A binder for this site had to cover a mixed surface, on which aromatic and aliphatic side chains from β-strands lay among lysines, threonines and exposed loop backbone. Burying the nonpolar groups also meant accommodating their charged and polar neighbours. The target was a secretion system C-terminal sorting domain-containing protein from Flavobacteriia, possibly a single domain of it, and the binder was a nanobody. Every structure and binding outcome described here was computed, and none was measured.

Target sequence: MFESTVGSTLATNDFNTPEMGISFYPNPIQKDLNLQSTAIELSKNVTYYISDTTGKIVKKGNVKNKTIDVENLNSGVYFIHLNIDGKKQNFKFIKN

Starting nanobody sequence: QVQLVESGGGLVQAGGSLRLSCTASGYTSGIGIMAWYRQAPGKERELVAAIDRGGDTYYADSVKGRFTISRDNTKNTVSLQMDSLKPEDTAVYYCNAERFVSPAGKMYDFWGQGTQVTVSS

Predicted structure:
Amino acid sequence: MFESTVGSTLATNDFNTPEMGISFYPNPIQKDLNLQSTAIELSKNVTYYISDTTGKIVKKGNVKNKTIDVENLNSGVYFIHLNIDGKKQNFKFIKN
Amino acid sequence: QVQLVESGGGLVQAGGSLRLSCTASGYTSGIGIMAWYRQAPGKERELVAAIDRGGDTYYADSVKGRFTISRDNTKNTVSLQMDSLKPEDTAVYYCNAERFVSPAGKMYDFWGQGTQVTVSS
């Protein structure tokens, strides 16, 4: 789970919003990150970017068929950033 | 811990341009990704663009070719140049910064208060 921290100014804090209905498999991942979510199935445009632990963007695009191909990523820890139904959803995953 | 201050919003006619700016202050060590989101009246907040420290970018399809995100790492400032504006670009635009704690693999994100952009016909 990612933590969200509100800055010193007034901001919308999504910390208390559950991450319900969104999961992925497998973890660790060898090739395909598979998303499970009713929200993704109902959304017309689900976009993402993936970053490494230093914040470098290593992959980006649109989610097609609830699948993201991560085969070409080096082994390690990554964050995937999704925009689904107005919510920012971030997940940590492990690539083998 | 991190404060984000946006500027540059306003009223502009369709076809016009605006440049948004956002400066991060406070504990800015480890800010790896800065981004712009927007939320139009009655709609969900959506990612518009993101940029990492190396200058790699992401754009939503709806703004690709019209908007340009850029970043000044020495000033901890992210900008969004918005050209060829359309009425559907009307929204509150929010600055977002993501601070990464390596190698622990933790990420924290921070949000500004937002700046209004209104594009009239």

Residues were numbered sequentially along each chain, without an antibody numbering scheme. All mutations were in the binder, and each candidate was built from and compared with the working design, the best one so far, which was initially the starting nanobody.

The first candidate, p.Ala50Trp, replaced a small CDR2 residue that rested against target Tyr49. It was a poorer predicted binder. The indole reached target Tyr49, Ile57 and Lys60, but the nanobody shifted and its Leu47 lost contact with Tyr49. The extra bulk probably displaced neighbouring packing.

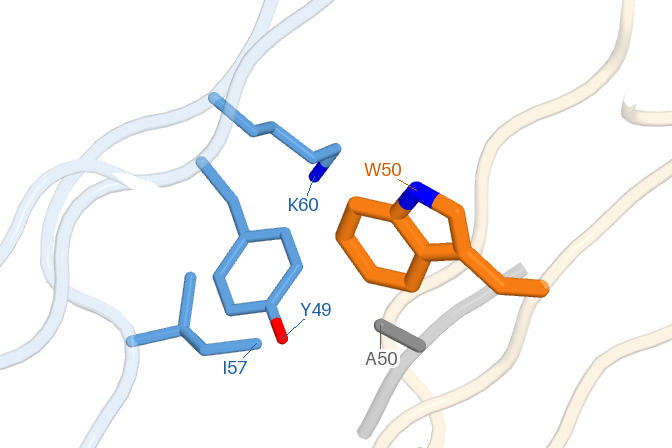
The p.Ala50Trp site with target Tyr49, Ile57 and Lys60, showing the old side chain in gray, the new in orange and target residues in blue. Only one of the repeated predictions is pictured each time, with dashes for its possible hydrogen bonds; the text counts only contacts that most of the models share.

In p.Gly32Ile + p.Asp56Glu + p.Phe110Ser, Gly32 of CDR1 had grazed target Thr54 and Gly55, Asp56 of CDR2 had brushed target Ile57, and Phe110 of CDR3 had no consistent partner. Predicted affinity fell sharply, and no reliable complex emerged. Such marginal contacts did not explain the loss, although a branched residue in place of glycine could have strained CDR1.

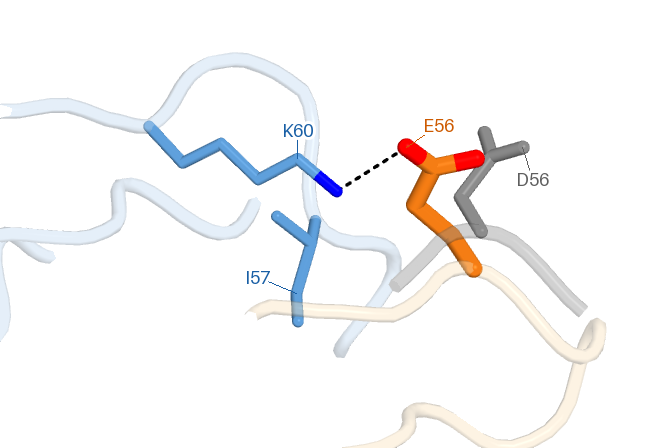
The p.Asp56Glu site with target Ile57 and Lys60.

The mutation p.Ala104Gly removed a methyl group from a CDR3 residue at the edge of contact with target Lys92. Predicted affinity was essentially unchanged. Gly104 formed a backbone hydrogen bond to that lysine, evidently with little net benefit.

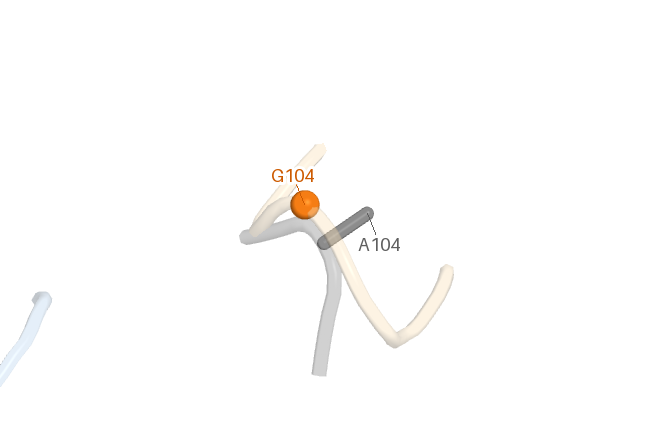
The p.Ala104Gly site, with no target residue near enough to draw.

Next came p.Ile33Val + p.Tyr58Lys + p.Ser102Thr. Ile33 of CDR1 had packed against target Tyr49, Gly55 and Ile57; Tyr58 of CDR2 had hydrogen-bonded to target Thr47 and leaned on Lys60; and Ser102 of CDR3 had skimmed target Thr53 and Thr54. The candidate was far less likely to bind, by the model, and could not be placed with confidence. Reduced packing or a new positive charge beside target Lys60 might have contributed, but the effects were inseparable.

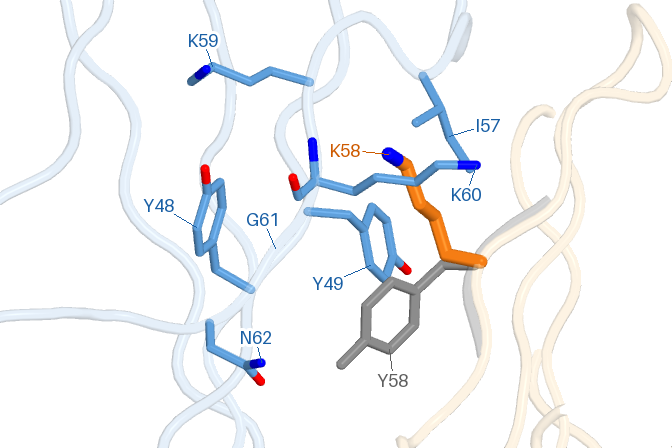
The p.Tyr58Lys variant laid onto the earlier pose, with nearby target residues including Tyr49, Ile57 and Lys60.

With p.Ile33Asn, an amide replaced the isoleucine lying on target Tyr49, Gly55 and Ile57. The result was expected to be a weaker binder. Asn33 hydrogen-bonded to target Ser51 and still touched Gly55, but no longer covered Tyr49 or Ile57. A polar bond was apparently poor compensation for nonpolar packing there.

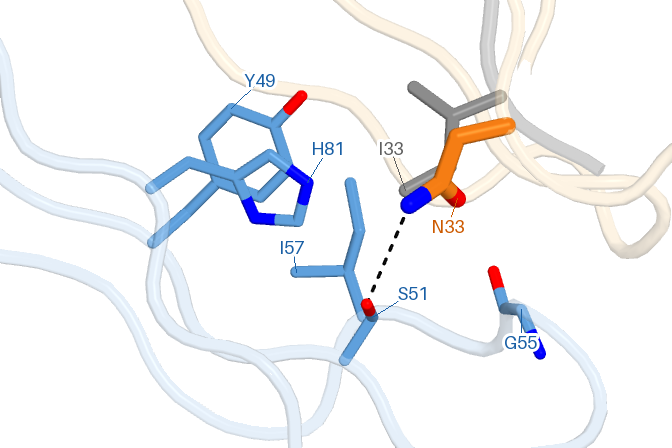
The p.Ile33Asn site with target Tyr49, Ser51, Gly55, Ile57 and His81.

The mutation p.Ser102Arg lengthened the residue that just reached target Thr53 and Thr54. Predicted binding stayed about level. The arginine packed against both threonines, while the pose moved and binder Glu98 lost its hydrogen bond to target Tyr49, so gains and losses may have cancelled.

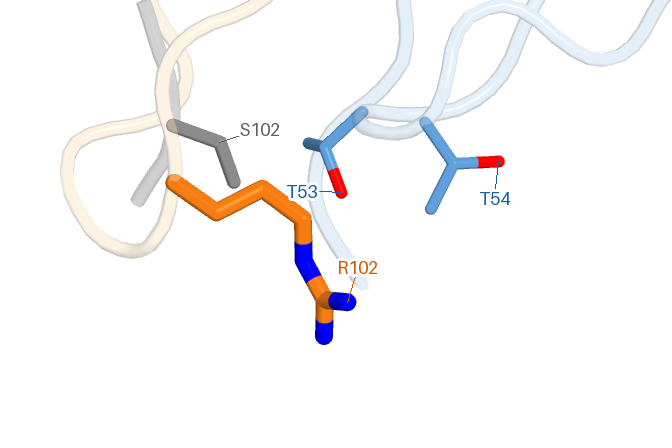
The p.Ser102Arg site with target Thr53 and Thr54.

The candidate p.Tyr58Asp + p.Met107Asp + p.Asp109Asn altered the tyrosine beside target Thr47 and Lys60 along with two CDR3 residues. Met107 had lain on target Phe79, His81 and Asn90, and Asp109 had formed a salt bridge with target Lys88. The combination was predicted to destabilize the complex severely, leaving no dependable pose. Placing a carboxylate against an aromatic patch and neutralizing a salt-bridge partner were both plausible causes, though neither was isolated.

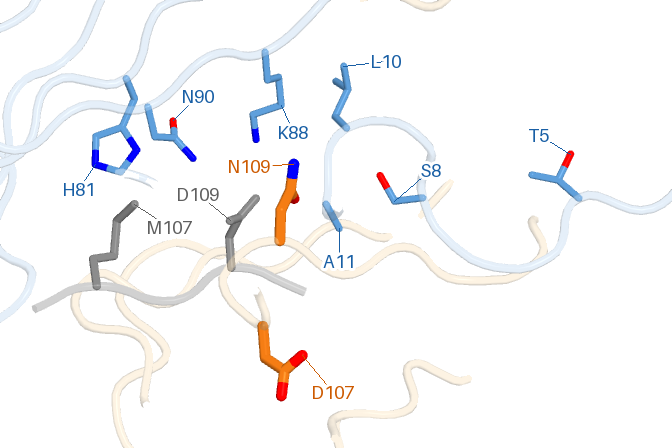
The p.Asp109Asn and p.Met107Asp sites with nearby target residues including His81, Lys88 and Asn90.

In CDR2, p.Asp52Tyr replaced an aspartate that packed against target Lys56 and Ile57 and hydrogen-bonded to the Ile57 backbone. This was a much poorer predicted binder, with no trustworthy binding geometry. The ring presumably could not reproduce the close polar contact of a short carboxylate.

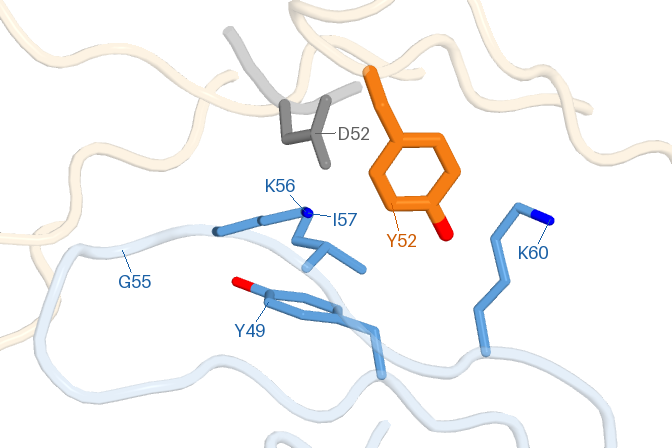
The p.Asp52Tyr site with target Tyr49, Gly55, Lys56, Ile57 and Lys60.

The same aspartate was changed in p.Asp52Phe + p.Thr57Lys + p.Phe110Leu, together with Thr57, which had a backbone hydrogen bond to target Lys60, and the unengaged Phe110. Predicted affinity dropped steeply, and the model settled on no convincing arrangement. Losing the bond to the target Ile57 backbone might have sufficed, but the other mutations could not be excluded.

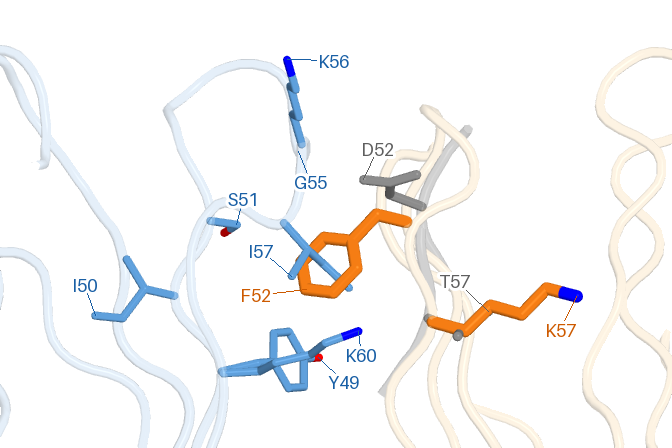
The p.Asp52Phe and p.Thr57Lys mutations laid onto the earlier pose, with target residues including Lys56, Ile57 and Lys60.

The mutation p.Asp52Asn kept the size of the side chain facing target Lys56 and Ile57 while removing its charge. It was expected to be a far weaker binder and yielded no credible complex. Size alone therefore seemed insufficient: the carboxylate may have been needed as a strong acceptor for the target backbone, or as a countercharge near Lys56.

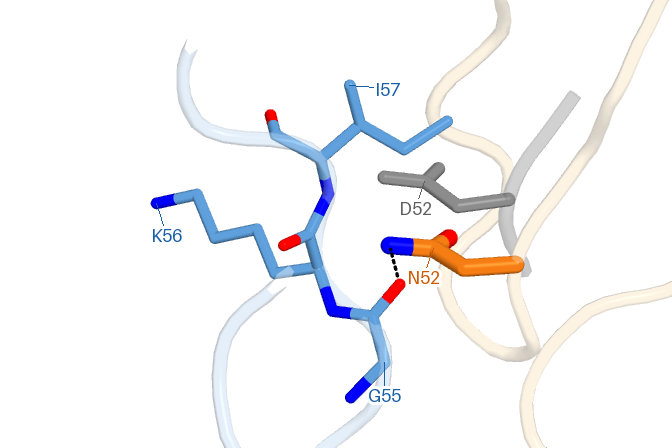
The p.Asp52Asn site with target Gly55, Lys56 and Ile57.

On its own, p.Phe110Ala truncated the CDR3 phenylalanine that lacked a steady target contact. The candidate was about as likely to bind, by the model, as the working design. Ala110 also stayed clear of the target, although the pose shifted, with binder Leu47 gaining a backbone hydrogen bond to target Asn83 and binder Glu98 losing its salt bridge to target Lys88. The ring appeared dispensable.

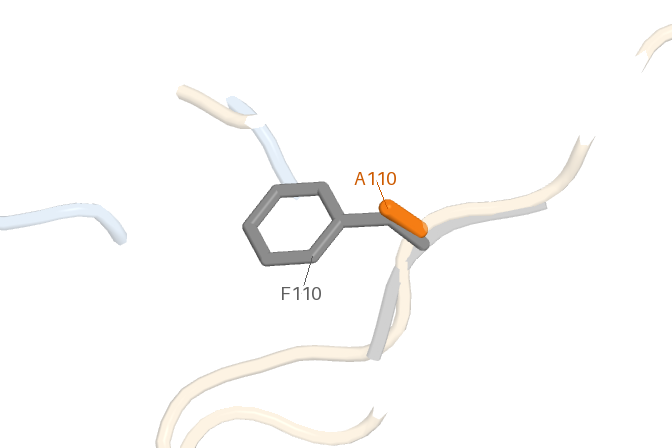
The p.Phe110Ala site with the old binder laid onto the new pose and no target residue near enough to draw.

With p.Tyr108His, a smaller ring replaced the CDR3 tyrosine packed against target Glu3. Predicted affinity hardly moved. His108 left Glu3 and only grazed target Asp14, suggesting that the original contact contributed little.

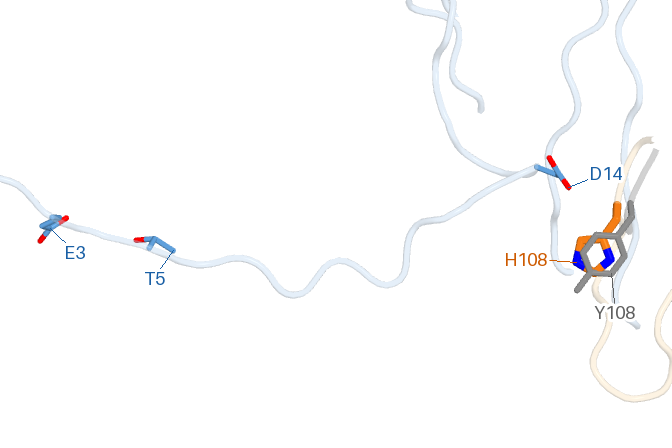
The p.Tyr108His site with target Glu3, Thr5 and Asp14.

The set p.Asp52Glu + p.Ser102Asn + p.Tyr108Arg changed the residues adjoining target Lys56 and Ile57, Thr53 and Thr54, and Glu3, respectively. It was predicted to destabilize the complex greatly, and the pose was left unresolved. Since positions 102 and 108 had tolerated other substitutions, suspicion fell on Glu52, which retained the charge but may have been too long. The combination could not prove this.

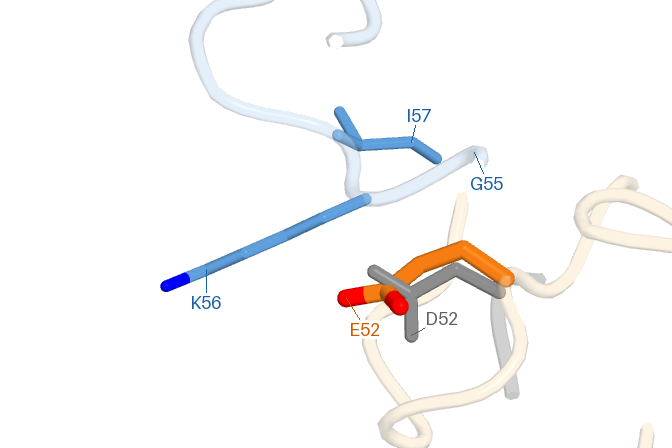
The p.Asp52Glu site with target Gly55, Lys56 and Ile57.

The mutation p.Tyr108Phe removed only the hydroxyl from the ring lying against target Glu3. An equivalent predicted binder resulted. Phe108 preserved the packing, so the hydroxyl seemed unnecessary. No candidate had yet displaced the starting nanobody.

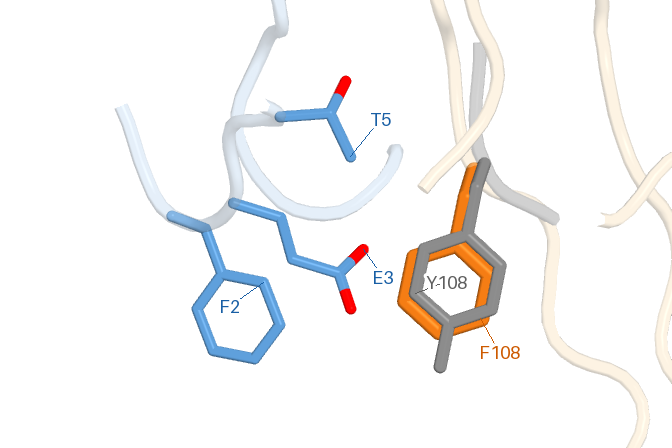
The p.Tyr108Phe site with target Phe2, Glu3 and Thr5.

In p.Ile51Val + p.Ser102Ala + p.Gly105Gln, Ile51 of CDR2 had only brushed target Ile57, Ser102 had skimmed target Thr53 and Thr54, and Gly105 of CDR3 had made a backbone hydrogen bond to target Lys92. Predicted affinity rose, and this became the working design. Gln105 kept the backbone bond, while Val51 and Ala102 made no steady contacts. The nanobody shifted, bringing its Ile33 against target Ser51, its Tyr58 from target Lys60 to Tyr48, and its Leu47 into a backbone hydrogen bond with target Asn83. The contacts did not clearly explain the gain, and no single mutation could be credited.

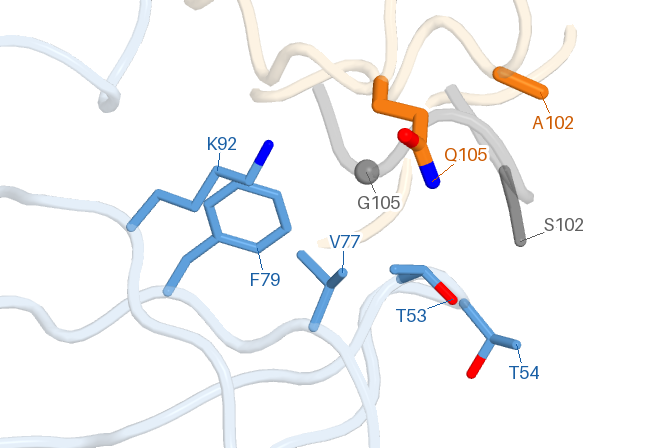
The p.Gly105Gln and p.Ser102Ala sites with target Thr53, Thr54, Val77, Phe79 and Lys92.

On that background, p.Tyr58Leu replaced a tyrosine that now hydrogen-bonded to target Thr47 and packed against Thr47, Tyr48 and Tyr49. The candidate was a better predicted binder and was carried forward. Leu58 touched only target Tyr49, and the pose moved again. Binder Tyr37 packed against target Asn83, and binder Arg45 took over from Leu47 in forming a backbone hydrogen bond to it. A compact nonpolar residue may have let the framework seat more favourably, whereas charged replacements had appeared only in combinations with much lower predicted affinity.

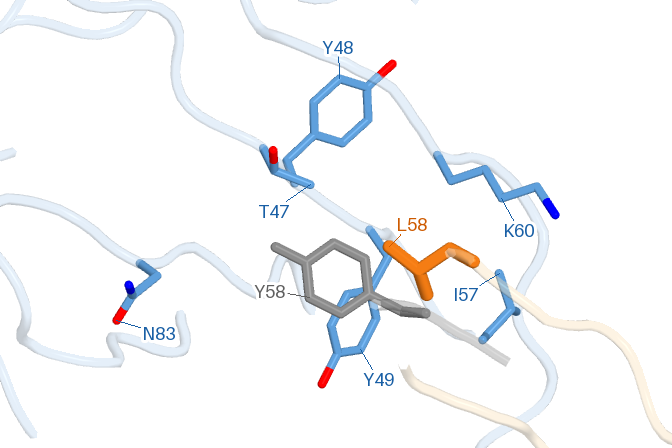
The p.Tyr58Leu site with target Thr47, Tyr48, Tyr49, Ile57, Lys60 and Asn83.

The best design overall thus carried p.Ile51Val + p.Tyr58Leu + p.Ser102Ala + p.Gly105Gln. It was expected to be a much stronger binder than the starting nanobody, although its interface was modelled with only moderate confidence. In this complex, Ala102 rested on target Thr53, and Gln105 on target Thr53 and Val77.

Final nanobody sequence: QVQLVESGGGLVQAGGSLRLSCTASGYTSGIGIMAWYRQAPGKERELVAAVDRGGDTLYADSVKGRFTISRDNTKNTVSLQMDSLKPEDTAVYYCNAERFVAPAQKMYDFWGQGTQVTVSS

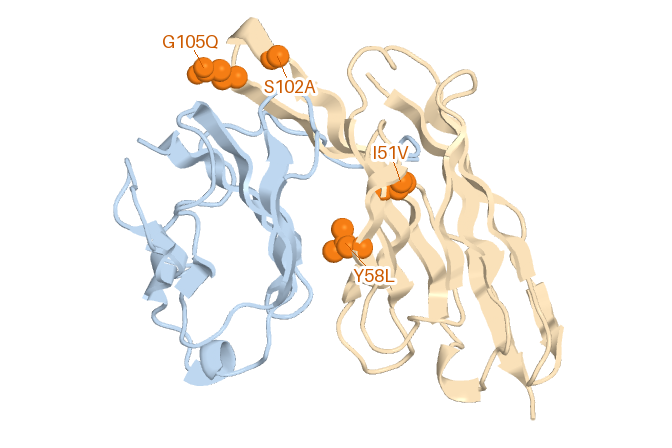
The whole final complex, with the target in pale blue, the binder in pale orange and side chains differing from the start as orange spheres.

Taken together, the predictions favoured nonpolar cover for target Tyr49 and Ile57, supplied by binder Ile33, with Leu47 and Leu58 also meeting Tyr49. They favoured a short carboxylate at binder position 52, since every candidate that replaced this aspartate lost a reliable pose. The best design also retained Phe100 and Met107 over target Phe79, and surrounded target Lys88 with acidic Glu98 and Asp109, polar Asn96, and aromatic Tyr37 and Trp111, although none of these was varied alone. Binder positions 102, 104, 108 and 110 tolerated the single substitutions tried. The predictions argued against tryptophan-sized bulk at position 50, a polar amide at 33 and any of the tested replacements at 52, and, more tentatively, against charge at 58 or 107.